Interviewer: The target is a bacterial DUF1064 domain-containing protein: MNKTEARYQSEVLEPAVAAGTYRSARFEAVKLRLADRTFYTPDFQVVNDETGEIELHEVKGYWEDDARVKIKVAAAQFPEFRFIAVQHKKGEWIREAF

The starting antibody Fv, with heavy (HC) and light (LC) chains each numbered sequentially, is: VH: QVQLQESGPGLVKPSETLSLTCTVSGFSVSRHANHWVRQAPGKGLEWLGVIRYRGRTNYNTPFTSRLTISVDTSKNQFSLKLSSVTAADTAVYYCARENPFPLDHWGQGTLVTVSS VL: EIVLTQSPDFQSVTPKEKVTITCRASQSIKKVLHWYQQKPDQSPKLLIKHASYLHSGIPSRFSGSGSGTDFTLTINSLEAEDAATYYCQQVRNSPWTFGQGTKLEIK

Designer: All structures and binding outcomes here are computed rather than measured.

Interviewer: What does the first step, HC N99Y in CDR-H3, do?

Designer: It is predicted to be strongly deleterious. The asparagine hydrogen-bonds to the backbone of target W93 and R95, while the tyrosine cannot be placed reliably. A bulky ring probably cannot reproduce those close polar contacts.

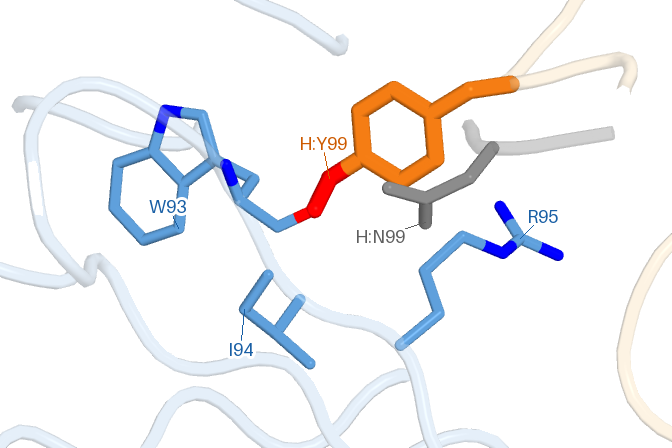
HC N99Y, with the old side chain gray, the new one orange, and target W93, I94 and R95 blue. Here and below, any dashes link polar atoms that lie close in one sampled model; the text counts only contacts that most of the models share.

Interviewer: And HC R31N, in CDR-H1?

Designer: That is a predicted gain and becomes the reference. Arginine forms a salt bridge with target E96. Asparagine gives that up but lies against target R95 and E96 and hydrogen-bonds to the A97 backbone, so a compact polar group may suit this strand.

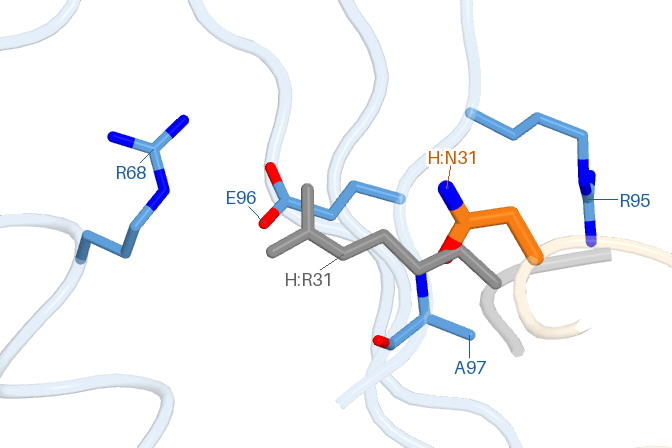
HC R31N beside target R68, R95, E96 and A97.

Interviewer: How does LC H50Y fare in CDR-L2?

Designer: It is expected to reduce affinity sharply. Histidine nestles against target A16, A19 and T21, hydrogen-bonding to T21. The variant's position is uncertain, but tyrosine may be too long for this helix end.

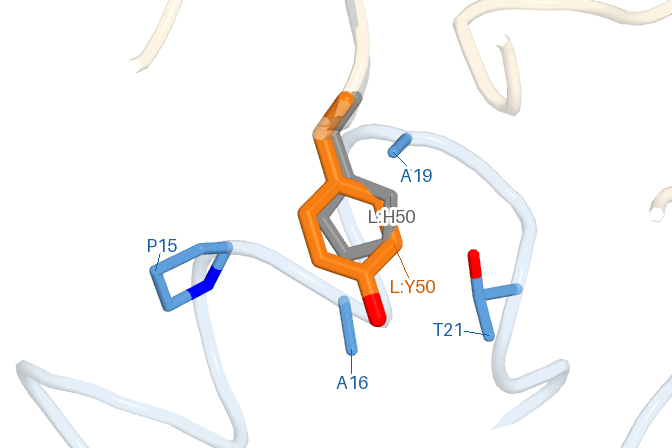
LC H50Y laid onto the reference pose, with target P15, A16, A19 and T21.

Interviewer: What about LC R92P in CDR-L3?

Designer: A predicted loss. The salt bridge to target D49 disappears, and proline only grazes target E50. Removing a positive charge from this acidic loop is the likely cost.

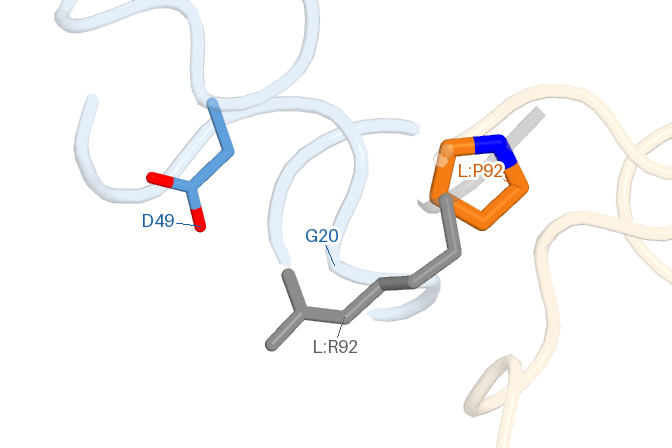
LC R92P with target G20 and D49.

Interviewer: What happens with HC P100Q in CDR-H3?

Designer: The predicted loss is large. Proline only brushes target V12 and R95, and glutamine has no dependable placement, so contacts explain little. The site may prefer a nonpolar residue.

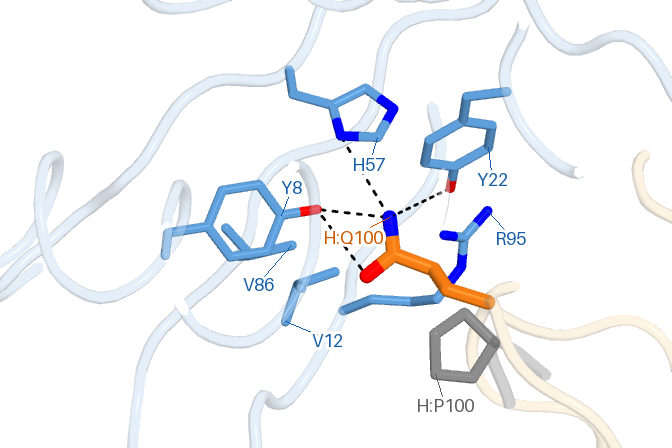
HC P100Q among target Y8, V12, Y22 and R95.

Interviewer: Next is LC V91G/N93Y, in CDR-L3.

Designer: The pair is predicted to be beneficial and is carried forward. Both new residues merely skim target E50. Elsewhere, LC W96 gains a hydrogen bond to target E50, while LC H50 loses packing against target T21. The benefit may be indirect, and neither change can be credited alone.

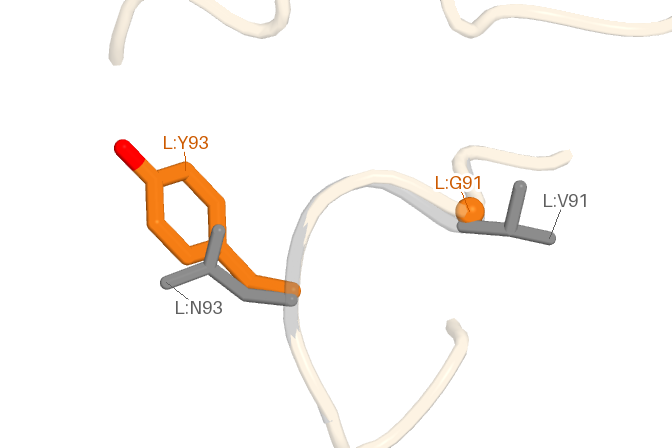
LC V91G/N93Y, with no target residue near enough to draw.

Interviewer: And HC R52K/R54G in CDR-H2, with LC Y53F in CDR-L2?

Designer: Together they are expected to reduce affinity greatly. At HC 52, lysine loses arginine's salt bridge to target E50. At HC 54, glycine loses hydrogen bonds to the backbone of target A75 and F98. The LC ring still rests on target P15, so suspicion falls on the HC changes, though neither is isolated.

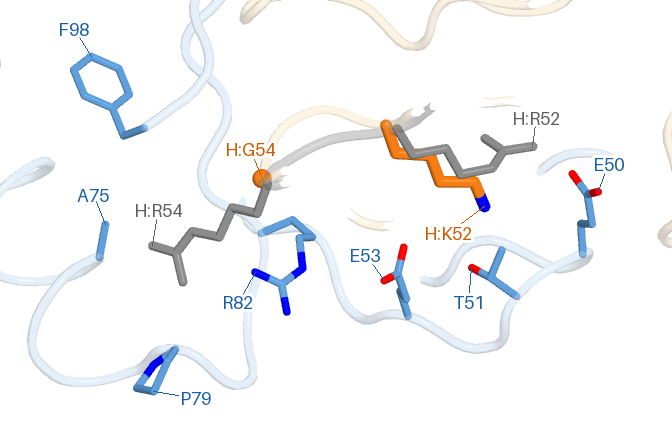
HC R52K/R54G with target E50, T51, A75, R82 and F98.

Interviewer: What of HC R54T with LC K31V, in CDR-L1?

Designer: This step is predicted to be strongly deleterious. In the reference, HC R54 bonds to the target backbone, and LC K31 lies against target A19, backbone bonded to backbone. Neither replacement is modelled with confidence, leaving the cause unresolved.

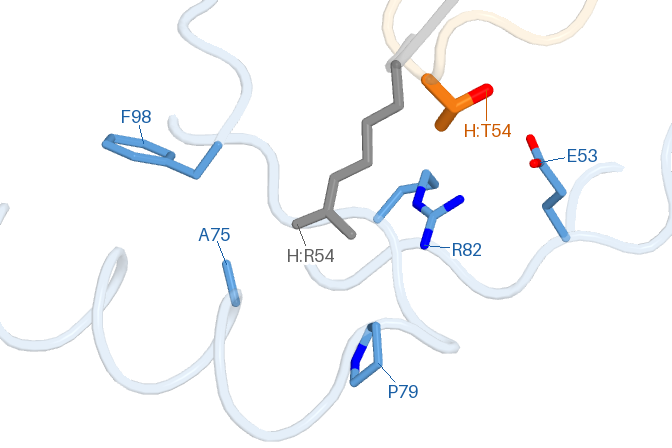
HC R54T laid onto the reference pose, with target A75, P79, R82 and F98.

Interviewer: How about HC R52L with LC S94R, in CDR-L3?

Designer: Another large predicted loss. Leucine gives up the salt bridge to target E50. The new LC arginine forms one where serine barely reached, but LC R92 loses its bridge to target D49. Supplying the charge from elsewhere apparently does not compensate.

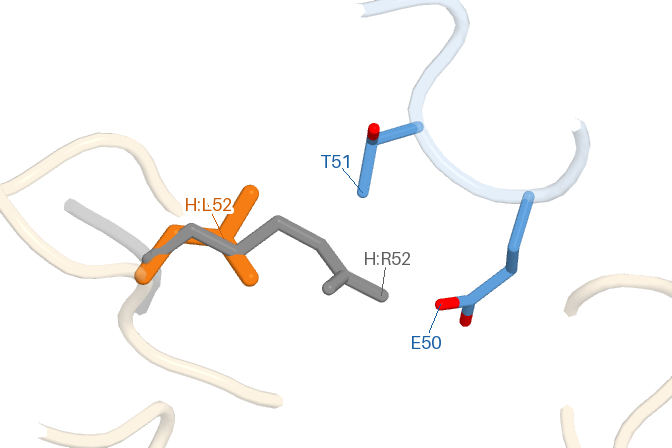
HC R52L beside target E50 and T51.

Interviewer: What does HC H32F/A33S/R54D do, across CDR-H1 and CDR-H2?

Designer: It is expected to enhance affinity greatly and becomes the reference. At HC 32, histidine's contact with target R95 gives way to phenylalanine against I94, a natural hydrophobic pairing. HC N31 shifts to a backbone hydrogen bond with target R95, which HC Y53 now also contacts. HC 33 makes no lasting contact either way. HC D54 gives up arginine's backbone bonds and only grazes target A97, but the change removes a positive charge near target R82. This step cannot apportion the credit.

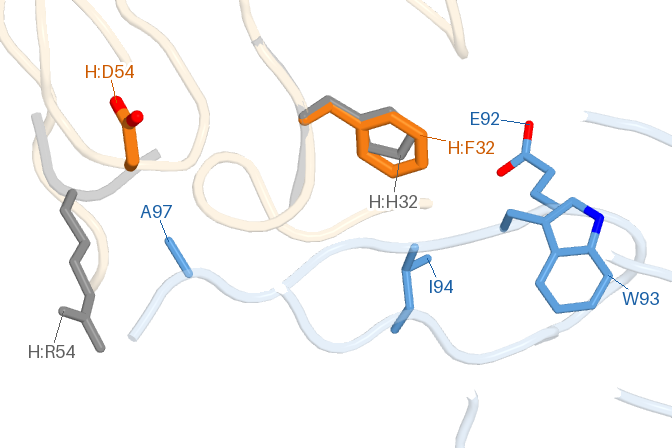
HC H32F/R54D, the old binder laid onto the new pose, with target E92, W93, I94 and A97.

Interviewer: And HC N31R/P100F?

Designer: It is predicted to be neutral, so the reference stands. Arginine regains the bridge to target E96 but approaches the positive target R68. Phenylalanine reaches target Y8, V12, W93 and R95, far more than proline does, while HC F101 loses target V12. These effects may cancel.

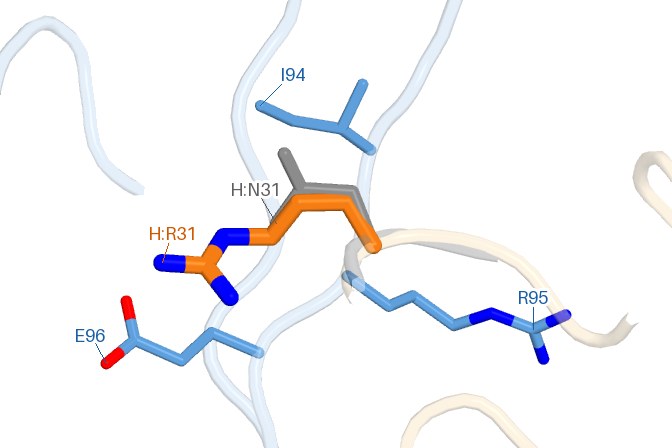
HC N31R with target I94, R95 and E96.

Interviewer: What comes of LC S94G?

Designer: Predicted affinity is essentially unchanged, and serine stays. Both residues only brush target E50, suggesting that the hydroxyl contributes little.

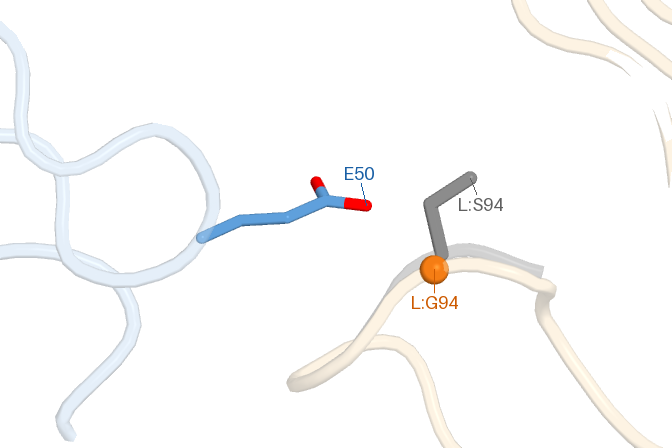
LC S94G near target E50.

Interviewer: How does HC R56K do in CDR-H2?

Designer: It brings a large predicted loss. Both side chains form a salt bridge with target E53 and sit near target R82, so the contacts do not explain it. Arginine's broader, flat charged group may offer better geometry.

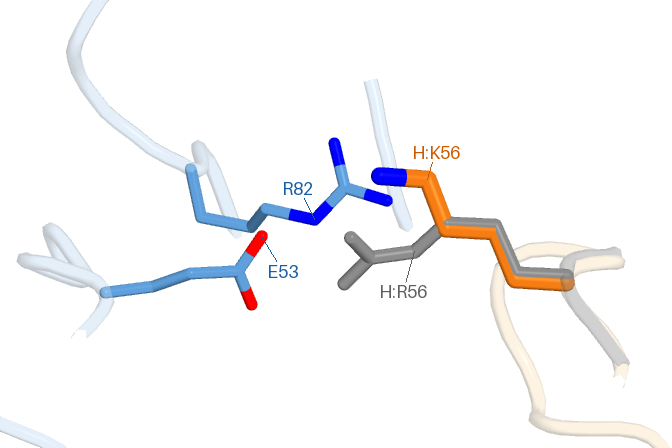
HC R56K with target E53 and R82.

Interviewer: And HC F32L, in CDR-H1?

Designer: It is expected to reduce affinity substantially. Leucine contacts target R95 instead of I94, and HC N31 slips back toward target E96 and A97, losing its backbone pairing with R95. Phenylalanine seems to hold the loop in an alignment that neither leucine nor histidine supports.

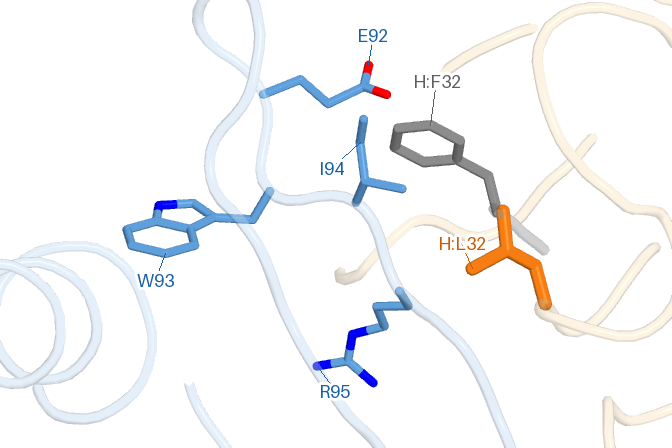
HC F32L with target E92, W93, I94 and R95.

Interviewer: What about HC D54Q, in CDR-H2?

Designer: That is predicted to be highly deleterious. Aspartate hardly reaches target A97, and glutamine hardly reaches target R82 and F98. Yet HC N31 and HC F32 both lose target I94. Aspartate's charge or shorter length may therefore help set the overall pose.

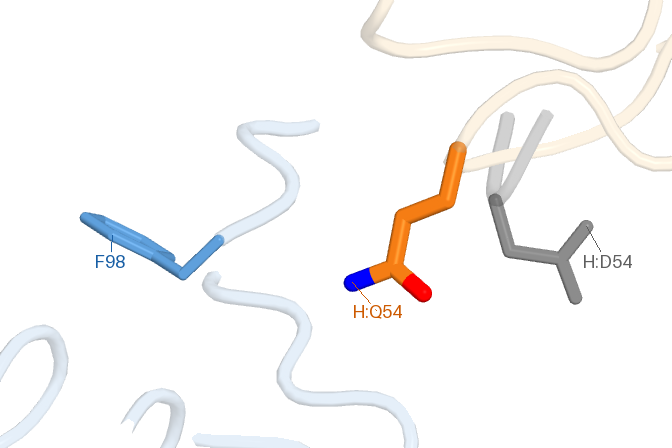
HC D54Q, the old binder laid onto the new pose, with target F98.

Interviewer: What happens with HC Y53W/R97F, in CDR-H2 and CDR-H3?

Designer: Expected affinity falls steeply. Tryptophan keeps tyrosine's contacts with target I84, R95 and A97, but phenylalanine loses arginine's salt bridge to target E92. New packing by HC F27 on target K89, K90 and E92 does not make up the difference. The lost bridge is a plausible cause, though it is not isolated.

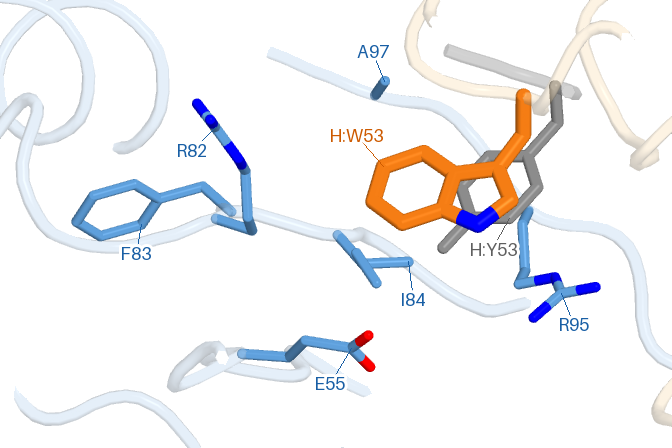
HC Y53W among target R82, I84, R95 and A97.

Interviewer: And HC P100F with LC G91T?

Designer: The combination is predicted to be neutral and is not kept. Phenylalanine again replaces a faint proline contact with packing on target Y8, V12, W93 and R95, and HC F101 again loses target V12. Threonine, like glycine, only skims target E50. The neighbouring rings may be competing for one surface.

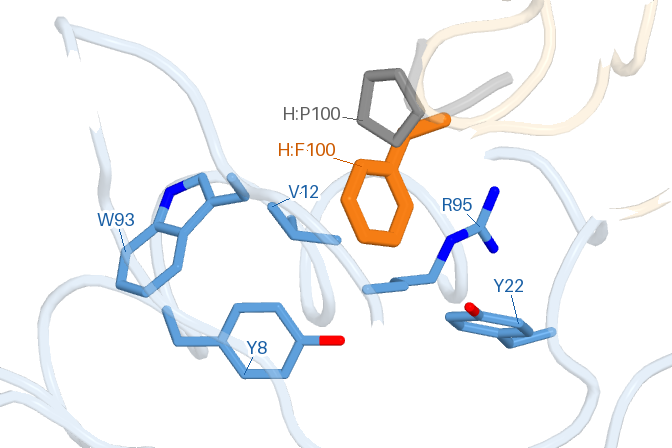
HC P100F with target Y8, V12, Y22, W93 and R95.

Interviewer: Which design ranks highest overall?

Designer: The one carrying HC R31N/H32F/A33S/R54D and LC V91G/N93Y, a large predicted gain over the start with a confidently modelled interface: VH: QVQLQESGPGLVKPSETLSLTCTVSGFSVSNFSNHWVRQAPGKGLEWLGVIRYDGRTNYNTPFTSRLTISVDTSKNQFSLKLSSVTAADTAVYYCARENPFPLDHWGQGTLVTVSS VL: EIVLTQSPDFQSVTPKEKVTITCRASQSIKKVLHWYQQKPDQSPKLLIKHASYLHSGIPSRFSGSGSGTDFTLTINSLEAEDAATYYCQQGRYSPWTFGQGTKLEIK

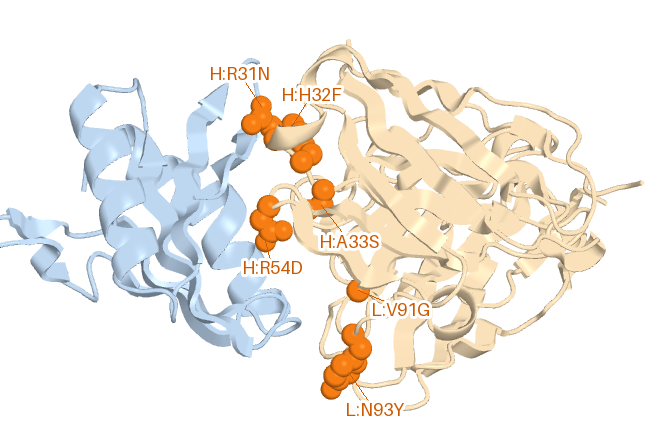
The whole final complex, target pale blue and binder pale orange, with side chains that differ from the start as orange spheres.

Interviewer: So what does this target want from a binder?

Designer: Along the target strand bearing I94 and R95, the predictions favor a compact polar asparagine at HC 31 and phenylalanine at HC 32, with the ring of HC Y53 alongside. They also favor aspartate at HC 54, despite its slight contact.

The target's acidic residues are best met by positive side chains: HC R56 for target E53, HC R97 for target E92, and LC R92 and LC K30 for target D49. Around the target helix and the following loop, the models place aromatic HC F101 against target V12, A16, T21 and Y22, while LC H50 hydrogen-bonds to target T21.

The predictions argue against tyrosine at HC 99 or LC 50, glutamine at HC 100 or HC 54, and proline at LC 92. Even the conservative HC R56K and HC F32L are disfavored. HC R52 is safest retained, although it is only ever replaced alongside other changes. Extra packing from phenylalanine at HC 100 is tolerated, but brings no predicted gain in either combination.